The target is the Hypervirulence associated protein TUDOR domain-containing protein from Dikarya, possibly a single domain of it.

Target sequence: MPASDSKIEDKHGEPINVGDTVAMKSHGGRQYGEVVDLLTTKEQTDEVGAKNPPKVLYDTQTGHRVWHNPGALVHGTDPTK

Starting antibody Fv, heavy (HC) and light (LC) chains each numbered sequentially: VH: EVQLVESGGGLVQPGGSLRLSCATSGFKIDSILMSWVRQPPGKALEWLGFIRMEYKGGTTEYSASVKGRFSISRDNSQSILYLQMNTLRAEDSATYYCARAGRLNDDLLYWGQGTSVTVSS VL: DIVMTQSPSSLAVSAGEKVTMSCKSSQSVVNSKNKYNLLAWYQQKPGQSPKLLIYWASTRQSGVPDRFTGSGSGTDFTLTINGVQAEDLAVYYCKQWLKGETFGGGTKLELK

This is the structural model for those sequences.
């Protein structure tokens, strides 16, 4: 078992796991998709050009792989919740 | 730190079988796309197949040249990727590499040093 | 299957020269959903494992010098080395991954 029980959590405190659907607002709409990885170390964030772990890496509905802070995300496809 | 180390290569007779191992460290092997690529002496690289991350079903795909003869699997608890090679032929003689995809895209970012397989009577 | 054709098969150049090499695919390698060209360039120095240089046709992998430039789209792609250095002597491979994965035959770069 990993020693750390700190969960990466969405805006509402829900744990984020690989395979979950997450969402946030974007230009006049929404960006949502399936979580690919949780980036918790500098080495991991460096691989994708991100800074300051943790980040959530996900594939959007338009086929782009992006990353954002966990606290900017909600579970589901509706970022206004 | 990401590391990949292949082993299990050697001399084998035509029609024989061999299992290659790729010991990994520095990442969770079931969370990223893993591939096998080979290179005959003095020749071009040839992709052999990959295994998808577990949350995508852990499914495999193979090149036409090895489909039905080779199979890819992994042991997630030991962090080992395998290539099972059956019905080996002389044209399978090559250096065999394991490789790990990048997190941003699926191109092959980390490579092992390779293990040599010689198929000869 | 998508066939990848690289040319020339080998080049000999002097240090400091500009080098271009071609990679052509038998079909478009553009992903229809995200519009990325699913084409990468790899460098393999003698006795070493391959190293990823360029992905999405034109994006340099972190740590790759800016003298390496990838260009092209669809079916026609070019790798350019602007000011070749001795350490760039290698075989260069393109690879598509839209349908399965296919490497080209390689272009060997040698120093005169």
């Amino acid at each position: 078992m990993p020693a750390s029980d700190s969960k990466i959590e969405d805006k509402h405190g829900e744990p984020i796991n690989v395979g979950d659907t997450v969402a946030m607002k974007s230009h006049g709409g929404r960006q949502y998709g399936e979580v690919v990885d949780l980036l918790t170390t500098k080495e991991q964030t460096d691989e994708v050009g991100a800074k300051n772990p943790p980040k959530v890496l996900y594939d959007t509905q338009t086929g782009h792989r992006v990353w954002h802070n966990p606290g900017a995300l909600v579970h589901g496809t509706d970022p206004t919740k | 730190e990401v590391q990949l180390v292949e082993s299990g290569g050697g001399l084998v007779q035509p029609g024989g079988s061999l299992r290659l191992s790729c010991a990994t460290s520095g990442f969770k092997i079931d969370s990223i796309l893993m591939s096998w690529v080979r290179q005959p002496p003095g020749k071009a690289l040839e992709w052999l197949g990959f295994i998808r991350m577990e949350y995508k079903g852990g499914t495999t795909e193979y090149s036409a040249s090895v489909k039905g003869r080779f199979s890819i699997s992994r042991d997630n608890s030991q962090s080992i990727l395998y290539l099972q090679m059956n019905t080996l032929r002389a044209e399978d003689s090559a250096t065999y590499y394991c490789a790990r995809a990048g997190r941003l895209n699926d191109d092959l970012l980390y490579w092992g040093q390779g293990t040599s397989v010689t198929v000869s009577s | 299957d998508i066939v990848m054709t690289q040319s020339p098969s080998s080049l000999a150049v002097s240090a400091g020269e500009k080098v271009t090499m071609s990679c052509k695919s038998s079909q478009s390698v553009v992903n229809s959903k995200n519009k990325y060209n699913l084409l990468a360039w790899y460098q393999q120095k003698p006795g070493q494992s391959p190293k990823l240089l360029i992905y999405w046709a034109s994006t340099r992998q972190s740590g790759v010098p800016d003298r390496f430039t990838g260009s092209g789209s669809g079916t026609d792609f070019t790798l350019t080395i602007n000011g070749v250095q001795a350490e760039d002597l290698a075989v260069y491979y393109c690879k598509q991954w839209l349908k399965g994965e296919t490497f080209g035959g390689g272009t060997k770069l040698e120093l005169k």

All structures and binding effects here are predicted by computation, and none is an experimental finding.

What happens when the starting design, our first template, takes the substitution LC Asn34→Thr in CDR-L1?

Prediction: Affinity falls. Thr still lies against the target's Gly63 and His64, but Asn's hydrogen bond to the Gly63 backbone gives way to one from Thr's own backbone to His64. HC Asp106 also loses its salt bridge to target Arg65, so the cost may be partly indirect.

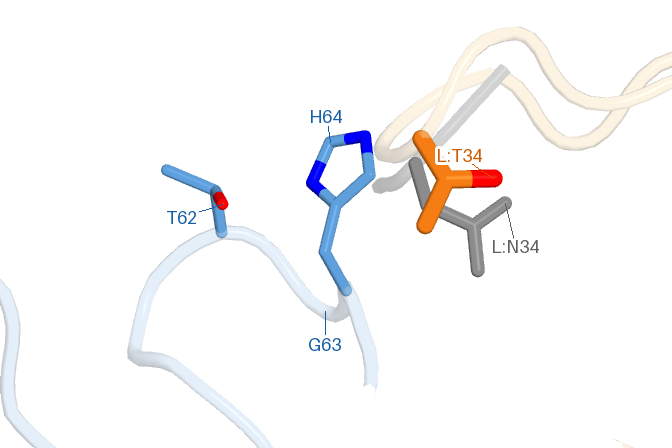
LC Asn34→Thr beside Thr62, Gly63 and His64, with the old side chain gray, the new one orange and target residues blue. These views use one predicted model apiece and draw its polar contacts as dashes; some don't hold up in repeat predictions, and the text doesn't count them.

How does HC Arg103→Gln, in CDR-H3, fare?

Prediction: The candidate scores far below the template. Arg forms salt bridges with the target's Asp37 and Glu47, rests against Gln44 and Glu47, and hydrogen-bonds through its backbone to Glu47 and Arg65. Gln yields no reliable binding pose, so we cannot tell which loss matters.

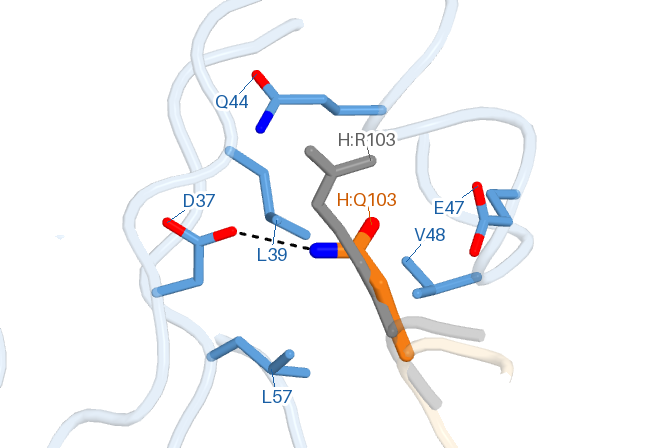
HC Arg103→Gln with target Asp37, Gln44 and Glu47.

What about HC Tyr110→Leu, at the end of that loop?

Prediction: The ranking hardly moves. Tyr touches and hydrogen-bonds to target Glu47, whereas Leu makes no lasting contact. That hydrogen bond appears dispensable.

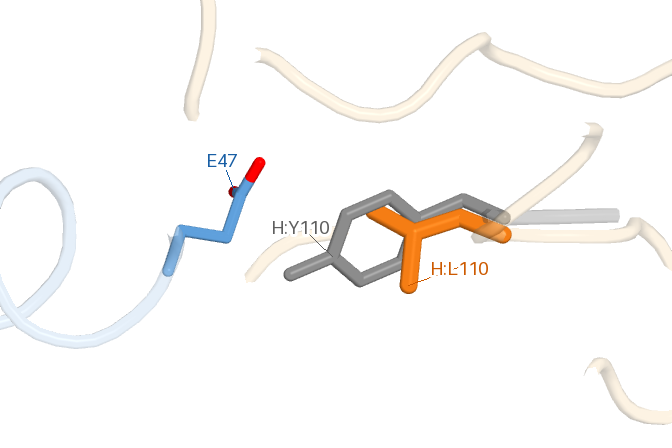
HC Tyr110→Leu near target Glu47.

What does HC Leu104→Arg do in CDR-H3?

Prediction: The candidate scores level with the template. Both residues lean on target Val48, and the hydrocarbon stem of Arg can plausibly stand in for Leu.

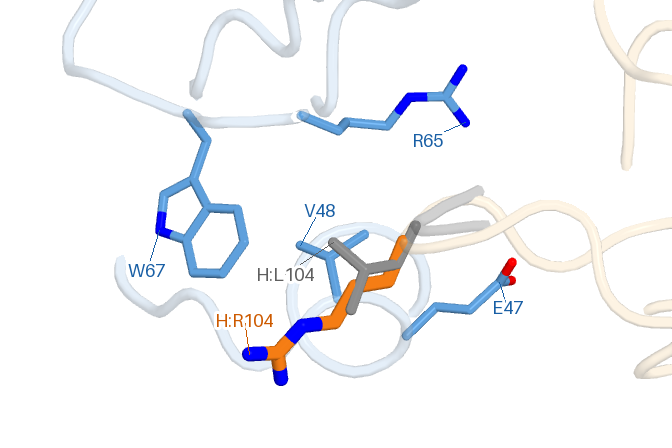
HC Leu104→Arg with target Glu47, Val48, Arg65 and Trp67.

And HC Tyr55→Asn, in CDR-H2?

Prediction: Affinity is essentially unchanged. Tyr covers the target's Val18, Gly19, Glu34 and Val36; Asn keeps Val18 and hydrogen-bonds to the Val36 backbone. HC Lys56 swaps its salt bridge from target Glu34 to Asp59, nearing the like-charged Arg65. HC Arg103 gains target Val48, while HC Asp106 loses its salt bridge and HC Leu109 leaves target Glu47. Gains and losses may cancel.

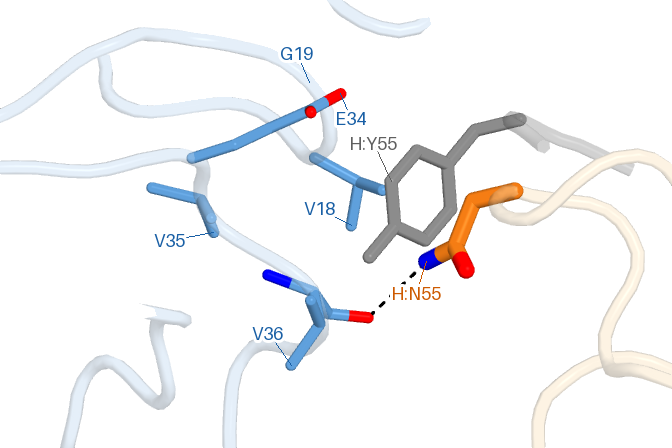
HC Tyr55→Asn with target Val18, Gly19, Glu34 and Val36.

What follows from HC Leu104→Gly?

Prediction: This candidate ranks lower. With no side chain, Gly only grazes the target's Val48 and Arg65. Since Leu and Arg both cover Val48, lost packing is a likely cause, perhaps alongside a floppier loop.

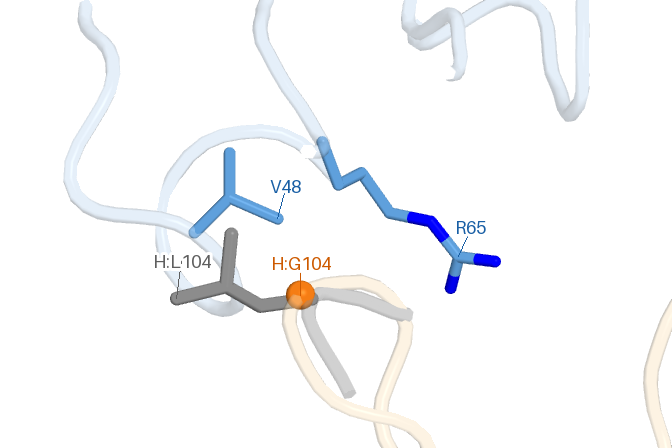
HC Leu104→Gly beside target Val48 and Arg65.

How does HC Arg103→Lys compare?

Prediction: It holds about even. Lys retains the salt bridge to target Asp37, the backbone hydrogen bonds and the packing on Glu47. Losing the Glu47 salt bridge and the Gln44 contact costs little overall, even with HC Leu104 slipping off target Val48.

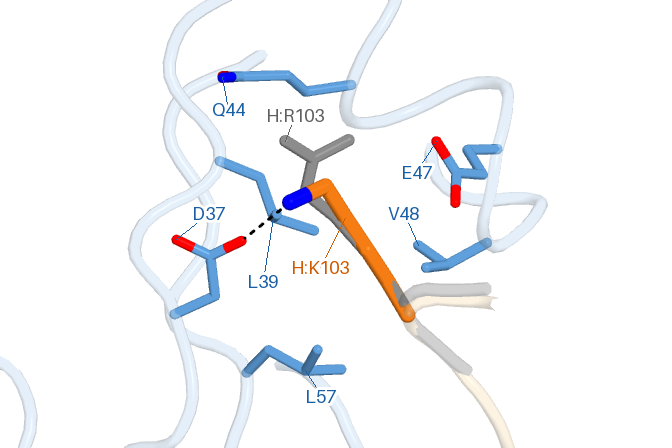
HC Arg103→Lys with target Asp37, Gln44 and Glu47.

What is the effect of LC Tyr36→Phe, in CDR-L1?

Prediction: The substitution is expected to impair binding. Either ring sits against target His64, but HC Asp106 loses target Arg65, HC Leu109 loses Glu47, and LC Asn34 loses His64. The Tyr hydroxyl may help hold the surrounding loops in place.

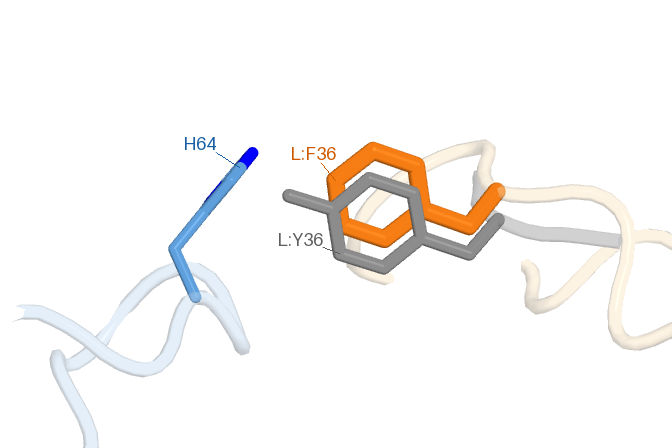
LC Tyr36→Phe against target His64.

Where does HC Leu104→Glu lead?

Prediction: The candidate scores below the template. The antibody adopts a different pose, with Glu hydrogen-bonding to target Gln31 and, through its backbone, to Thr62 and His64. A carboxylate may be unwelcome beside hydrophobic Val48 and acidic Glu47, where Arg is tolerated.

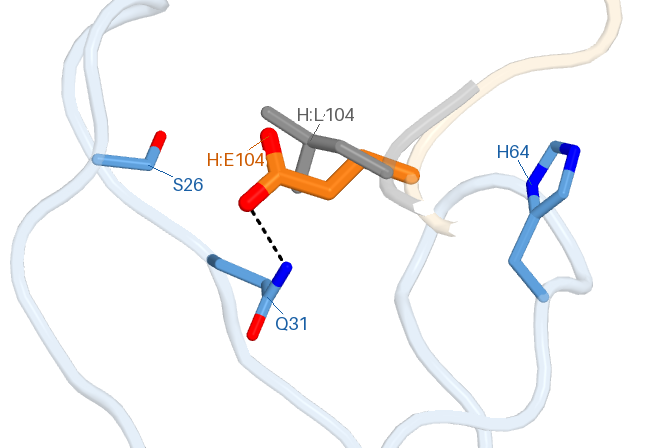
HC Leu104→Glu with target Ser26, Gln31 and His64, the old binder overlaid on the new pose.

What happens with HC Arg100→Asn, in CDR-H3?

Prediction: Affinity falls sharply. Arg pairs with target Glu47, while the short, neutral Asn holds no target contact, and LC Asn34 loses its packing on target His64. This salt bridge looks like an anchor.

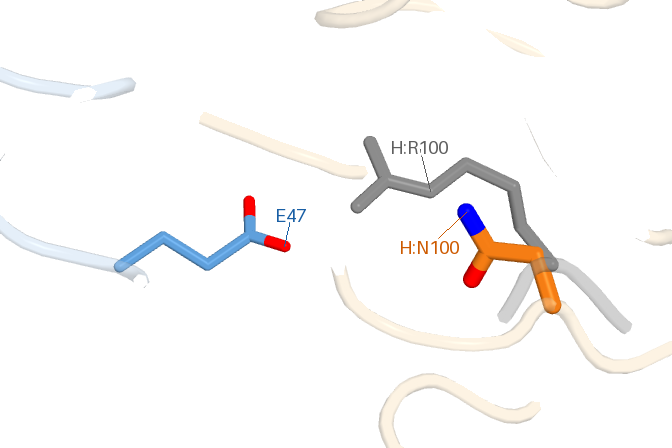
HC Arg100→Asn near target Glu47.

What about HC Leu33→Ile, in CDR-H1?

Prediction: Affinity rises, and this candidate becomes the template. Neither residue steadily touches the target, so contacts do not explain the gain. Ile, branched closer to the backbone, might support the neighboring loops better.

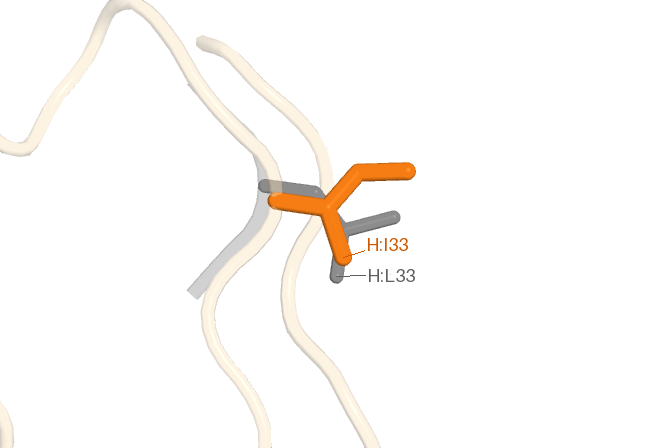
HC Leu33→Ile, with no target residue close enough to draw.

With HC Ile33 carried forward, how does HC Gly102→Arg fare in CDR-H3?

Prediction: It ranks much lower. Gly just brushes the target's Glu47 and Arg65, and Arg gives no trustworthy pose. Despite the nearby acid, there may be no room for a large side chain, or the loop may need glycine's flexibility.

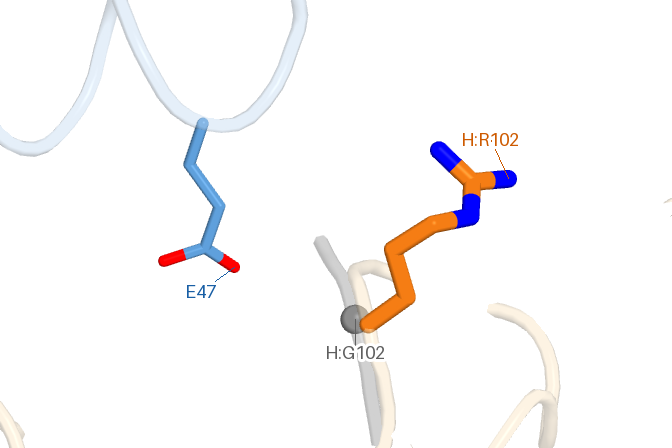
HC Gly102→Arg near target Glu47, the variant overlaid on the earlier design's pose.

What does HC Arg103→Leu do?

Prediction: The candidate scores on a par with the template. The salt bridges to target Asp37 and Glu47 vanish, but Leu nestles against Gln44, Glu47 and Val48 and keeps the backbone hydrogen bonds. Charge alone therefore cannot explain the Gln result. This site seems to accept either a cation or hydrophobic packing, and Gln supplies neither well.

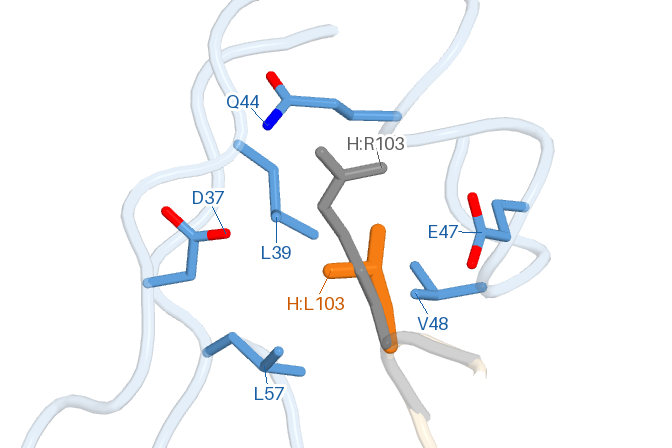
HC Arg103→Leu with target Asp37, Gln44, Glu47 and Val48.

And HC Met53→Gln, in CDR-H2?

Prediction: The substitution is expected to improve binding, and it joins HC Ile33 in the template. Met and Gln alike only skim target Val36, and HC Lys56 loses its salt bridge to target Glu34. The contacts leave this gain unexplained.

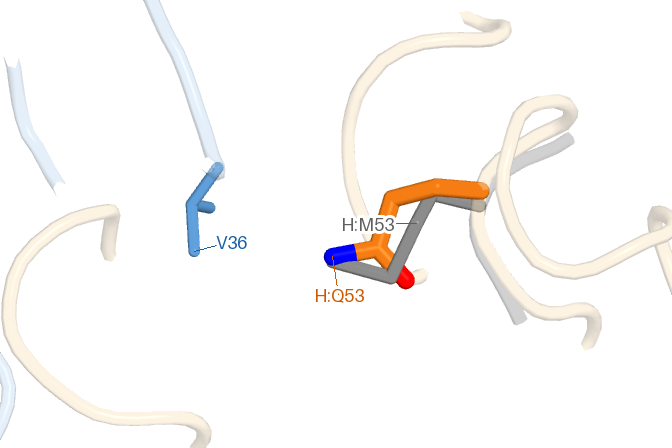
HC Met53→Gln near target Val36.

How does HC Leu109→Val, in CDR-H3, compare with this template?

Prediction: Affinity stays about the same. The shorter Val loses touch with target Glu47, but HC Tyr110 settles against that residue, possibly compensating. HC Arg103 gains packing on target Val48 and drops its backbone hydrogen bond to Glu47.

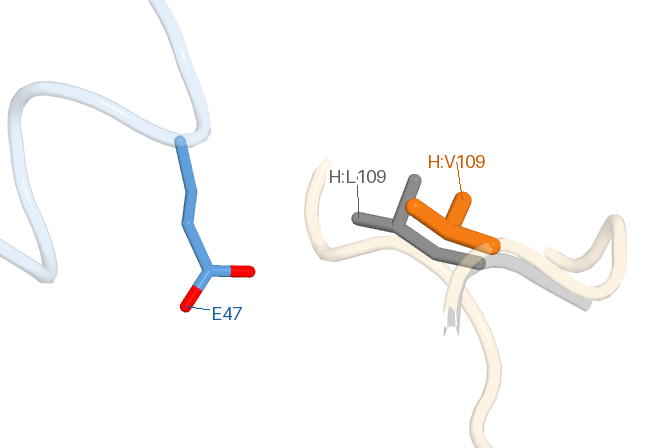
HC Leu109→Val near target Glu47.

What comes of LC Asn34→Asp?

Prediction: The candidate scores far below the template. Asp still lies against the target's Gly63 and His64, and its backbone bonds to Thr62 and His64, but the hydrogen bond to the Gly63 backbone is gone, as with Thr. Asn's amide can donate a hydrogen bond and a carboxylate cannot, and partly burying a charge may add to the penalty. Meanwhile HC Tyr110 gains packing on target Glu47, and HC Arg103 loses its backbone bond there.

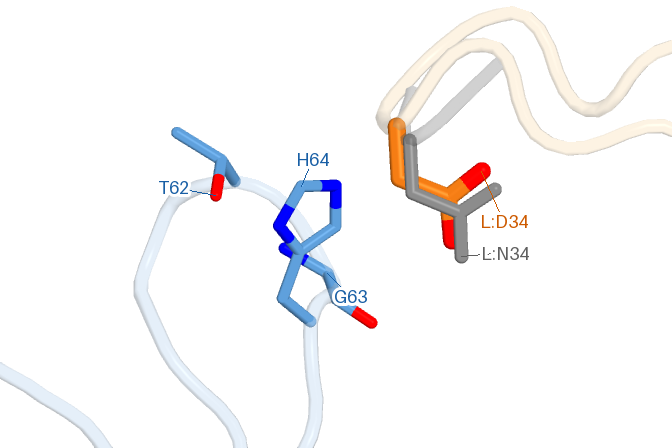
LC Asn34→Asp beside target Thr62, Gly63 and His64.

The best design overall carries HC Leu33→Ile and HC Met53→Gln. It ranks far higher than the start, with a confidently predicted interface.

Final sequence: VH: EVQLVESGGGLVQPGGSLRLSCATSGFKIDSIIMSWVRQPPGKALEWLGFIRQEYKGGTTEYSASVKGRFSISRDNSQSILYLQMNTLRAEDSATYYCARAGRLNDDLLYWGQGTSVTVSS VL: DIVMTQSPSSLAVSAGEKVTMSCKSSQSVVNSKNKYNLLAWYQQKPGQSPKLLIYWASTRQSGVPDRFTGSGSGTDFTLTINGVQAEDLAVYYCKQWLKGETFGGGTKLELK

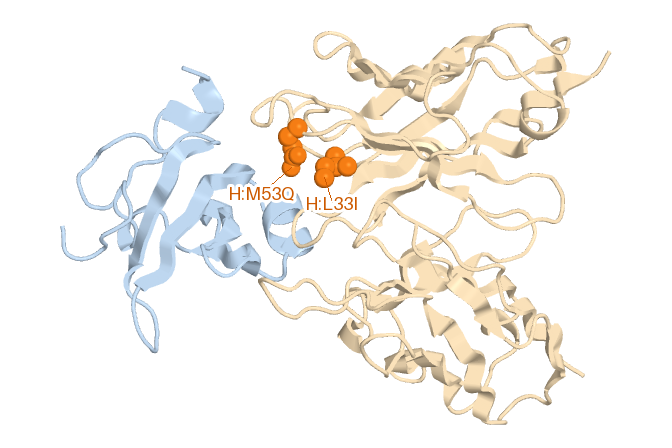
The final complex, target pale blue and binder pale orange, with side chains that differ from the start as orange spheres.

What, then, does this target want? The predictions favor a CDR-H3 built around the target's Glu47: Arg at HC 100 to pair with it, Gly at HC 102, and a cation or Leu at HC 103. HC 104 does best with Leu or Arg covering target Val48, while HC Asp106 pairs with target Arg65 in the best design. Against the target's Gly63 and His64, they favor the amide of LC Asn34 and the hydroxyl-bearing ring of LC Tyr36.

HC 55, 109 and 110 each tolerate a smaller residue, and the predicted gains come from Ile at HC 33 and Gln at HC 53, which have little or no target contact. The models advise against Asn at HC 100, Arg at HC 102, Gln at HC 103, Gly or Glu at HC 104, Thr or Asp at LC 34, and Phe at LC 36.